# Tuning an antibody Fv against a GST N-terminal domain-containing protein

This Fv covered two helical stretches of a GST N-terminal domain-containing protein, along with nearby loops. One stretch offered proline and tyrosine rings beside charged residues, while the other was rich in acids. All structures were modelled, and whether a change strengthened, weakened or maintained binding was decided by computation, not experiment.

Target: MKKKPEKYLELYQFEGCPYCHRAREKLSEMELTYIIHTVPQAQSERTELIKITGGPAGVPTLVDPNTNTVIADDDDKIIEYLEQQYAE

Starting Fv: VH: QVQLEQSGAEVKKPGSSVKVSCKASGPNFNSYSYSWVRQAPGQGLEWMGRIYPLIGTANYAQKFQGRVTFTADKSTATSYMELRSLKSEDTAVYYCARFQNSESMRALTVWGLGTTVTVSS VL: DIVMTQSPLSLPVIPGEPASISCRSSQSLLYYGQVSLLDWYLQKPGQSPQLLIYLASNRFSGVPDRFSGSGSGTDFTLTISRVEAEDVGVYYCLQTFNDSSWTFGGGTKLEIK

The two are predicted to dock like this:
């Protein structure tokens, strides 16, 4: 039985990013609802993401308002977090 | 600068086990995965598997499945490789290496100096 | 497992001349159609391996610009535009495409004539 978050998860990403694709696949596999924030391909143009992370501009970046967690620019760590937090 | 400090050389008899340590200097031990790579005398590099210290999960190369166990101690920033049922062909240098994973980079960016394990009767 | 085939096995060179090392994979390393998960490492005599090139073509920090990587999918090349004496050692490619079965190529020994 999967845990369901009370607040939507948020993923900063762009469609052509292969690591973002992997994170989206995991969220879908776990049947988690999330909000997509599409960012520019150029990291220097990702000003909103920089504000959230306090520096790192890489994607995918997961924001979990339920736990006040930000996992920036590490799809492996995002997947490990989702399993730890929301798997059976 | 981050360094991976490995335990000293070991001489072992066939059938025994060896446990090699790999201590990471610097912060953020849990933010990386760590691989073990071995090199028999005069041979190439062979990947044995990797561990994710944050959760403690590991992936093992099929050749080593059932014979090797990776563990990590977050409090000491140390990963471990234990190889059981040693045979003479397990004589090798065993390296630990840290995997950096991000949008811009995916590679083994930091390597230990290696630990020589000699298996002889 | 993905088989990584390197050639040549041994590569004697004259200092100042170019060198080229090939790595071929038994299947495509193109990840989600975007990037090839192929690295190059150098092991100098008596040393641990060190990263040279990641994601097929990106130089790691501190690696001289005489090193370049090219290729995509199944065929990859490491090029040294002007070989120096410090470049001697064994060069390995590594695929990280298969999360549970990373494999190195067999190695290419670069030697000074």
């Amino acid at each position: 039985m999967k845990k369901k978050p009370e607040k939507y998860l948020e993923l900063y990403q762009f469609e052509g990013c292969p690591y973002c694709h992997r994170a989206r696949e995991k969220l879908s596999e776990m049947e988690l609802t999330y909000i997509i924030h599409t960012v520019p391909q150029a990291q220097s143009e990702r000003t909103e993401l920089i504000k959230i992370t306090g520096g790192p501009a890489g994607v995918p970046t997961l924001v979990d308002p339920n736990t006040n967690t930000v996992i920036a620019d590490d799809d492996d760590k995002i997947i490990e977090y989702l399993e730890q937090q929301y798997a059976e | 600068q981050v360094q991976l400090e490995q335990s000293g050389a070991e001489v072992k008899k066939p059938g025994s086990s060896v446990k090699v340590s790999c201590k990471a200097s610097g912060p953020n031990f849990n933010s990386y995965s760590y691989s073990w790579v071995r090199q028999a005398p005069g041979q190439g590099l062979e990947w044995m598997g990797r561990i994710y210290p944050l959760i403690g999960t590991a992936n093992y190369a099929q050749k080593f499945q059932g014979r090797v166990t990776f563990t990590a101690d977050k409090s000491t920033a140390t990963s471990y490789m234990e190889l059981r049922s040693l045979k003479s062909e397990d004589t090798a240098v065993y390296y630990c290496a840290r995997f950096q994973n991000s949008e811009s980079m995916r590679a083994l960016t930091v390597w230990g100096l290696g630990t020589t394990v000699t298996v002889s009767s | 497992d993905i088989v990584m085939t390197q050639s040549p096995l041994s590569l004697p060179v004259i200092p100042g001349e170019p060198a080229s090392i090939s790595c071929r994979s038994s299947q495509s390393l193109l990840y989600y159609g975007q990037v090839s998960l192929l690295d190059w490492y150098l092991q100098k005599p008596g040393q641990s391996p060190q990263l040279l090139i990641y994601l097929a073509s990106n130089r790691f920090s501190g690696v001289p610009d005489r090193f370049s990587g090219s290729g995509s999918g199944t065929d990859f090349t490491l090029t040294i535009s002007r070989v120096e004496a410090e470049d001697v050692g064994v060069y390995y490619c590594l695929q990280t495409f298969n999360d549970s079965s990373w494999t190195f190529g067999g190695g290419t020994k670069l030697e000074i004539k």

Numbering is sequential along each chain. Binder positions carry a VH or VL label, and unlabelled residues are the target's.

## CDR-H3 and CDR-L1 around Y19

The first design made VH R106K, replacing an arginine that lay against Y19 and formed a salt bridge with D75. The predicted binding outlook was strongly positive, and the change was kept. Lysine made the same contacts, so they don't explain the gain, though its slimmer charged tip may have fitted better.

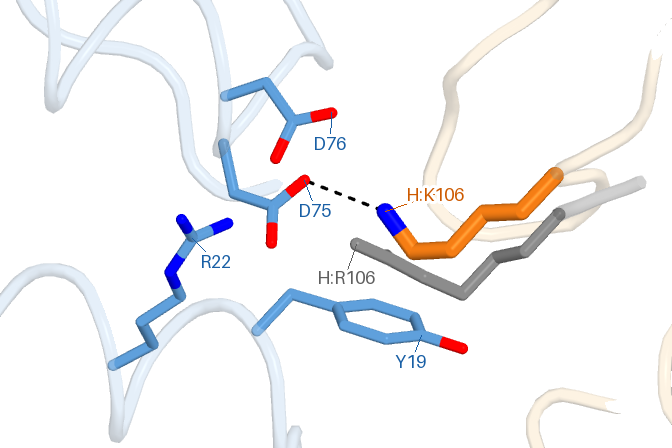
VH R106K near Y19, R22, D75 and D76, with the old side chain gray, the new one orange and target residues blue. These views use one predicted model apiece and draw its polar contacts as dashes; a bond that most other predictions lack is treated as absent in the text.

Next came VL Q34E, at a glutamine resting on P18. Computed affinity hardly moved, and the change was set aside. Glutamate rested there too, suggesting that the contact depended little on charge.

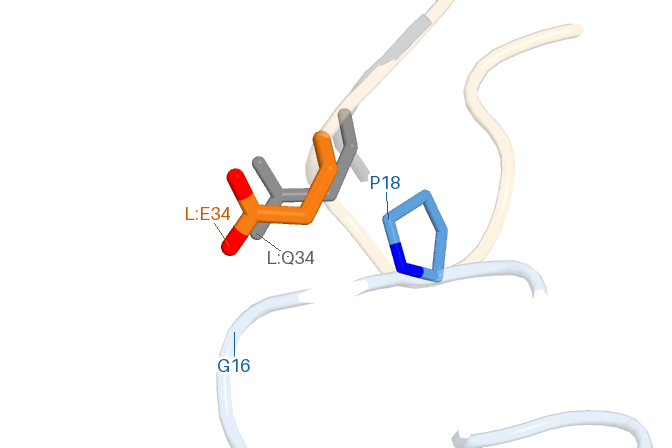
VL Q34E beside G16 and P18.

VH S102N changed a serine that only grazed Y19 and D73. In silico, it lowered affinity, and serine stayed. Asparagine grazed the same residues, leaving no clear explanation beyond a possible lack of room in the loop.

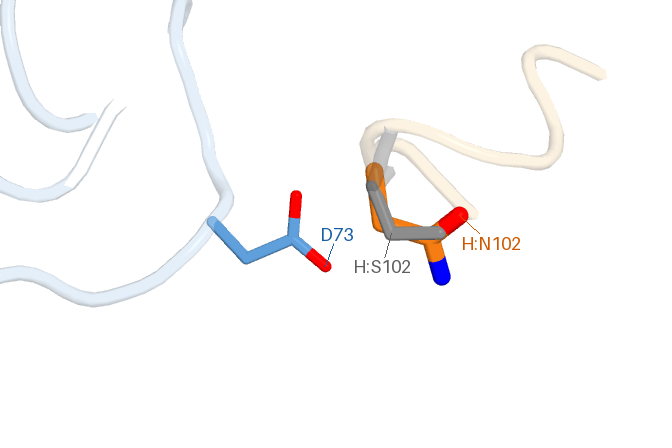
VH S102N beside D73.

VL Y31W replaced a tyrosine that lay against Y19 and R22 and hydrogen-bonded to R22. Set against the best design so far, this was a weaker predicted binder and was dropped. Tryptophan still touched R22 but lost Y19 and the hydrogen bond, while VL V35 gained contact with P18. The larger ring probably fitted poorly.

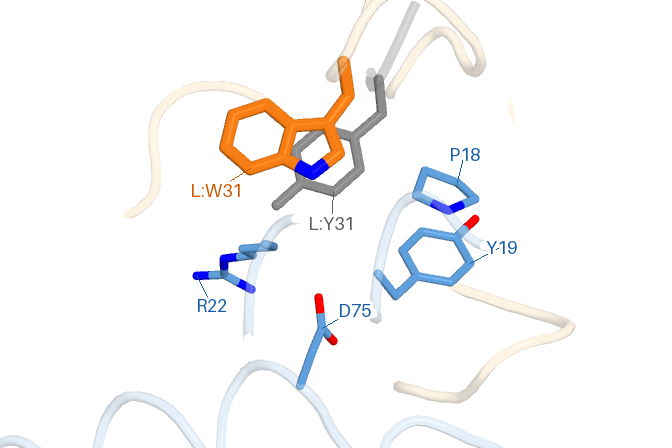
VL Y31W among P18, Y19, R22 and D75.

## CDR-H1 near K77

VH N30D altered a residue whose backbone hydrogen-bonded to K77. It likely made the binder neither tighter nor looser, and was not kept. Aspartate only brushed K77, while VH Y52 settled against that lysine. The added charge apparently found no useful partner.

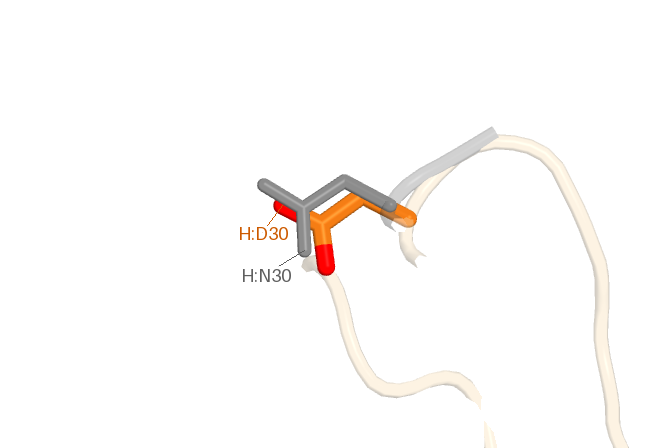
VH N30D, with no target residue near enough to draw.

## CDR-L1 on the helix from P18 to E25

VL Y32L replaced a tyrosine that spanned P18, H21, R22 and E25 and hydrogen-bonded to E25. It was predicted to disfavor complex formation, so tyrosine stayed. Leucine reached only P18 and H21, and VL Y31 lost its hydrogen bond to R22. Tyrosine's length and hydroxyl probably both mattered.

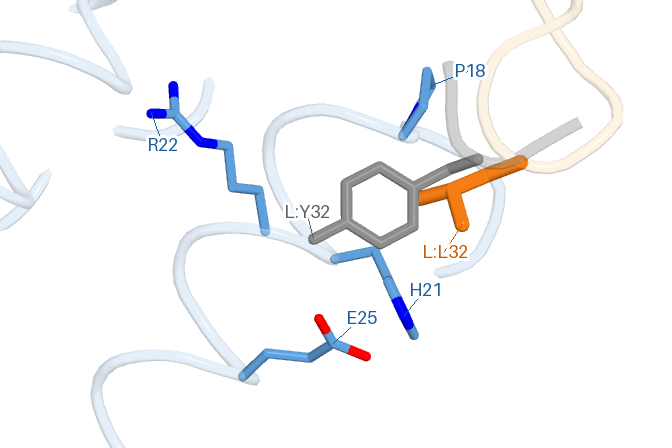
VL Y32L against P18, H21, R22 and E25.

VL Y31F/Q34E/N98R combined changes to the tyrosine on Y19 and R22, the glutamine on P18 and an asparagine with no steady contact. The computed outlook was positive, and all three were carried forward. VL F31 gave up the hydrogen bond but covered P18 as well as Y19 and R22. VL E34 stayed on P18, and VL R98 made no lasting contact. Broader hydrophobic packing was a plausible reason, but only VL Q34E had been tried alone, with no clear effect, so no single change could be credited.

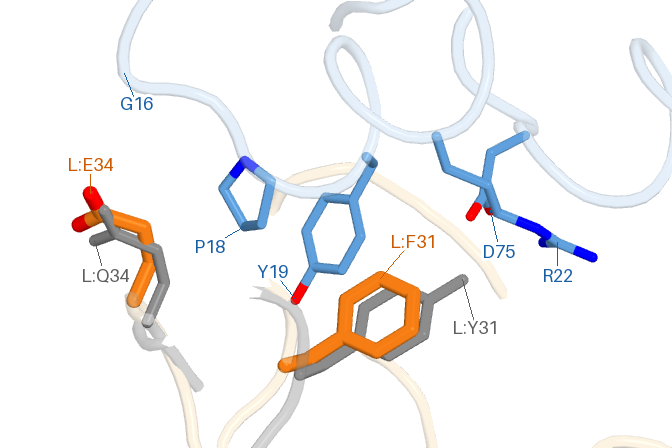
VL Y31F/Q34E near G16, P18, Y19, R22 and D75.

## CDR-H2 on the acidic helix

VH Y52I replaced a tyrosine that, in the best design so far, only skimmed D74 and K77. Predicted affinity moved upward, and the change was kept. Isoleucine nestled against D76, K77 and E80. New links also appeared nearby: a VH R50 salt bridge to E80, and backbone hydrogen bonds from VH S31 to K77 and VH I55 to Q84. The compact side chain probably let the loops sit closer to the helix.

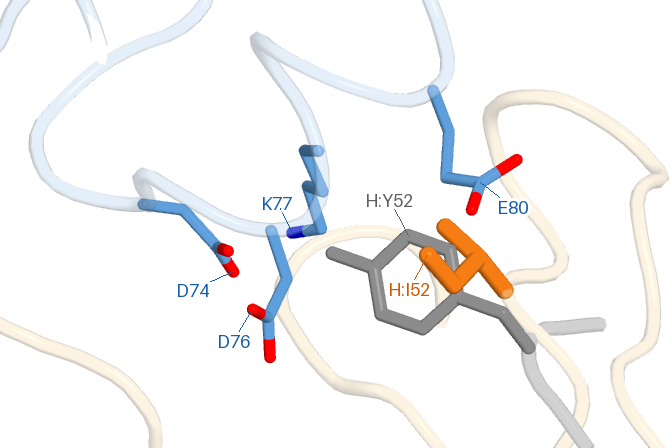
VH Y52I near D74, D76, K77 and E80.

## CDR-H3 and its neighboring loops

One design joined VH N101K with VL F31V/E34R. The asparagine had hydrogen-bonded to D74, D75 and D76, the phenylalanine had covered P18, Y19 and R22, and the glutamate had touched P18. In silico, affinity fell sharply, and the design was discarded. No reliable bound arrangement emerged. Lysine might seem suited to aspartates, but it probably could not reproduce the short amide's hydrogen bonds. Either VL change could also have been responsible.

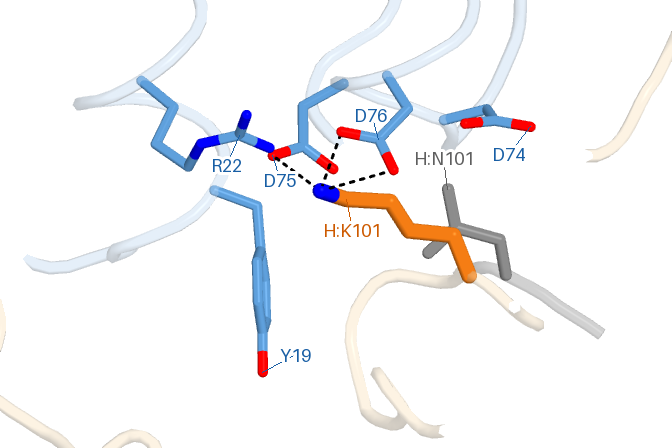
VH N101K near Y19, R22, D74, D75 and D76.

VH F99Q/S102L with VL E34Y changed a phenylalanine just touching D76, the serine near Y19 and D73, and the glutamate on P18. This variant was a far weaker predicted binder than the best design so far and was also left behind. Its placement on the target was uncertain, so contacts offered no explanation. Extra bulk at VH 102 was one suspect, given the asparagine result.

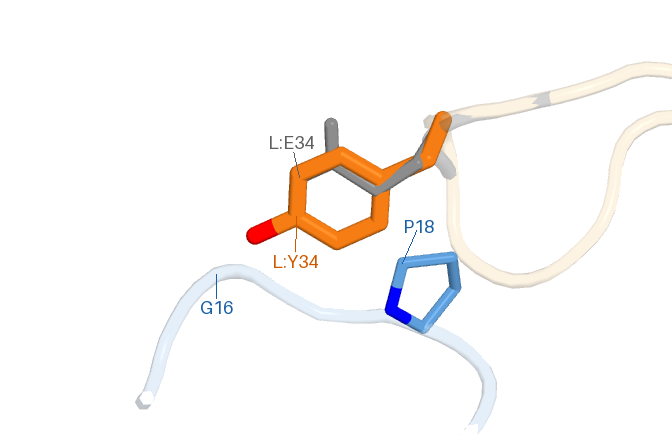
VL E34Y beside G16 and P18, with the variant laid onto the earlier design's pose.

VH Y32H/N59P/F99W altered residues in faint contact with K77, E80 and D76, respectively. Together they likely left binding about as tight as before, and none was kept. Histidine still brushed K77, proline made no steady contact, and tryptophan hydrogen-bonded to D76. That bond may have been worth little, or the other changes may have offset it.

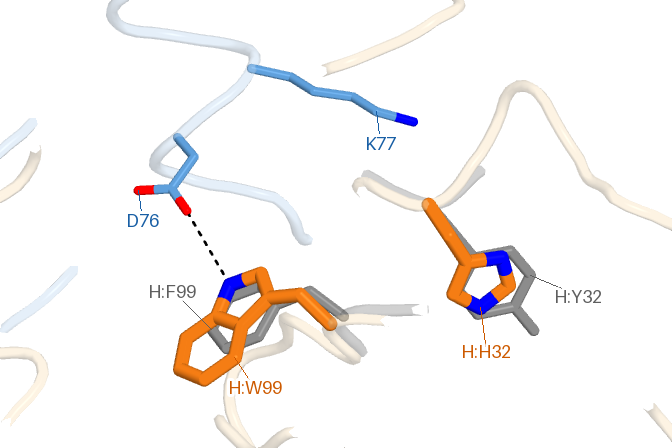
VH F99W/Y32H near D76 and K77.

VH S31I/F99Y with VL F31G changed the serine whose backbone bonded to K77, the ring skimming D76 and the ring covering P18, Y19 and R22. The combination was computed to disfavor complex formation and was dropped. Both VH positions kept their contacts, but glycine made no steady ones, and VL E34 lost P18. Removing the VL ring was the likeliest cause, though it was not tested alone.

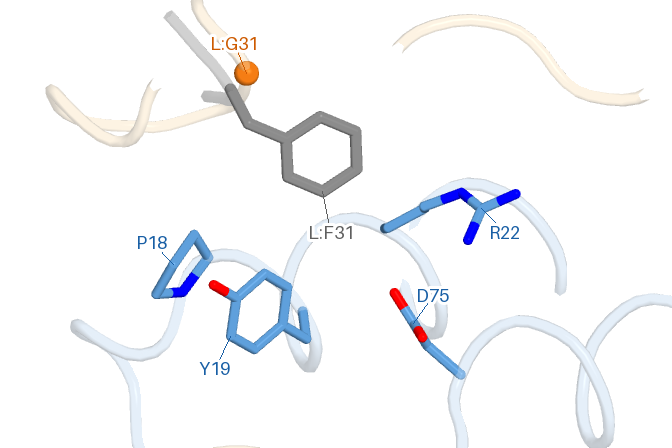
VL F31G near P18, Y19, R22 and D75.

VH S102N returned on the updated background, where the serine still grazed Y19 and D73. The predicted outlook was strongly negative, and serine stayed again. Asparagine now brushed Q43 and D73. Such light contacts could not account for the drop, but a larger residue may have disturbed the loop between VH N101 and VH E103.

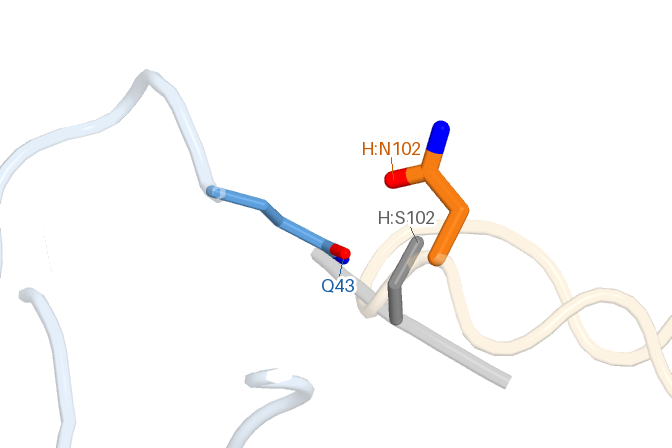
VH S102N near Q43, with the old binder laid onto the new pose.

## CDR-H1 and CDR-H3 along D73 to K77

VH N30D was also retried, again at an asparagine bonded to K77 through its backbone. Modelled affinity stayed about level, and the change was not adopted. Aspartate kept the bond this time, consistent with a contact that needed no particular side chain.

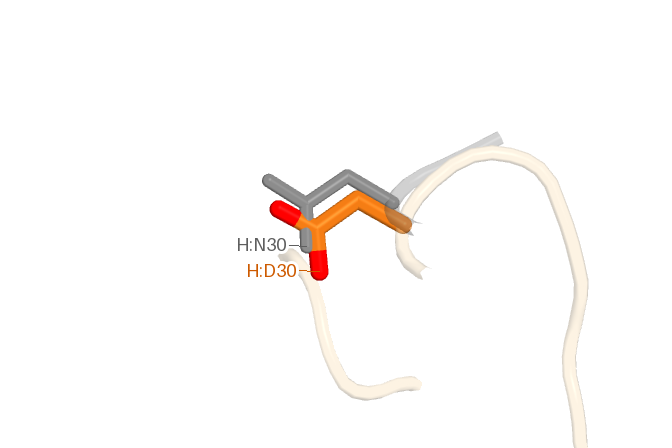
VH N30D, with no target residue within drawing range.

VH Y32F/N101D/E103D changed the tyrosine brushing K77, the asparagine bonded to D74, D75 and D76, and a well-connected glutamate. That glutamate formed a salt bridge with R46 and hydrogen bonds to Q43 and the V59 backbone, while its own backbone bonded to D73. In silico, affinity dropped steeply, and the design was rejected. No dependable pose was found. VH D101 would plausibly be repelled by the aspartates, and VH D103 might fall short of its partners, but the effects were not separated.

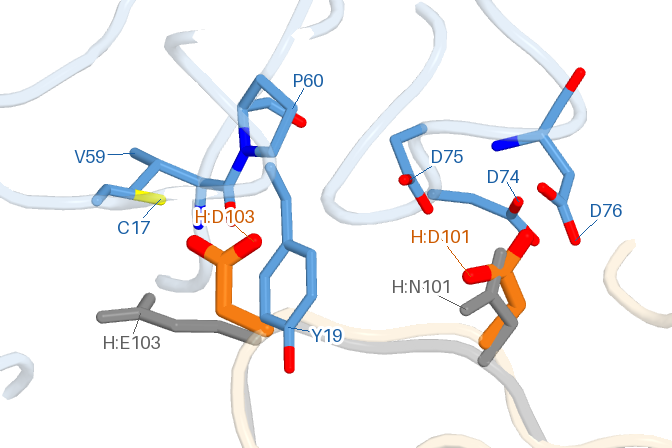
VH E103D/N101D near Y19, V59, D74, D75 and D76, with the variant laid onto the earlier design's pose.

## What this target wants from a binder

The best design overall carried VH Y52I/R106K and VL Y31F/Q34E/N98R. It was predicted to bind far better than the starting Fv, with a confidently modelled interface.

Final Fv: VH: QVQLEQSGAEVKKPGSSVKVSCKASGPNFNSYSYSWVRQAPGQGLEWMGRIIPLIGTANYAQKFQGRVTFTADKSTATSYMELRSLKSEDTAVYYCARFQNSESMKALTVWGLGTTVTVSS VL: DIVMTQSPLSLPVIPGEPASISCRSSQSLLFYGEVSLLDWYLQKPGQSPQLLIYLASNRFSGVPDRFSGSGSGTDFTLTISRVEAEDVGVYYCLQTFRDSSWTFGGGTKLEIK

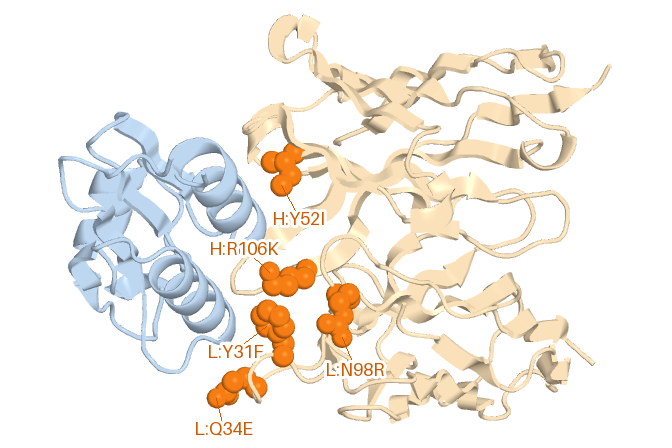
The whole final complex, with the target pale blue, the binder pale orange and side chains differing from the start as orange spheres.

On the helix from P18 to E25, the predictions favored aromatic coverage: phenylalanine at VL 31 and tyrosine at VL 32, whose hydroxyl reached E25. VL V35 on Y19 and a VL D99 salt bridge to R22 completed that side.

On the acidic helix, they favored lysine at VH 106 for D75 and compact isoleucine at VH 52. In the final model, VH R50 paired with D76 and E80, and VH I55 covered E80, Y81 and Q84. Within CDR-H3, they favored a small serine at VH 102 and, on the evidence of combined changes only, a neutral amide at VH 101 and a full-length glutamate at VH 103.

The predictions argued against tryptophan at VL 31, leucine at VL 32 and added bulk at VH 102. Less directly, they warned against small residues at VL 31 and either charge at VH 101. Adding an acid at VH 30 or VL 34 alone made little predicted difference.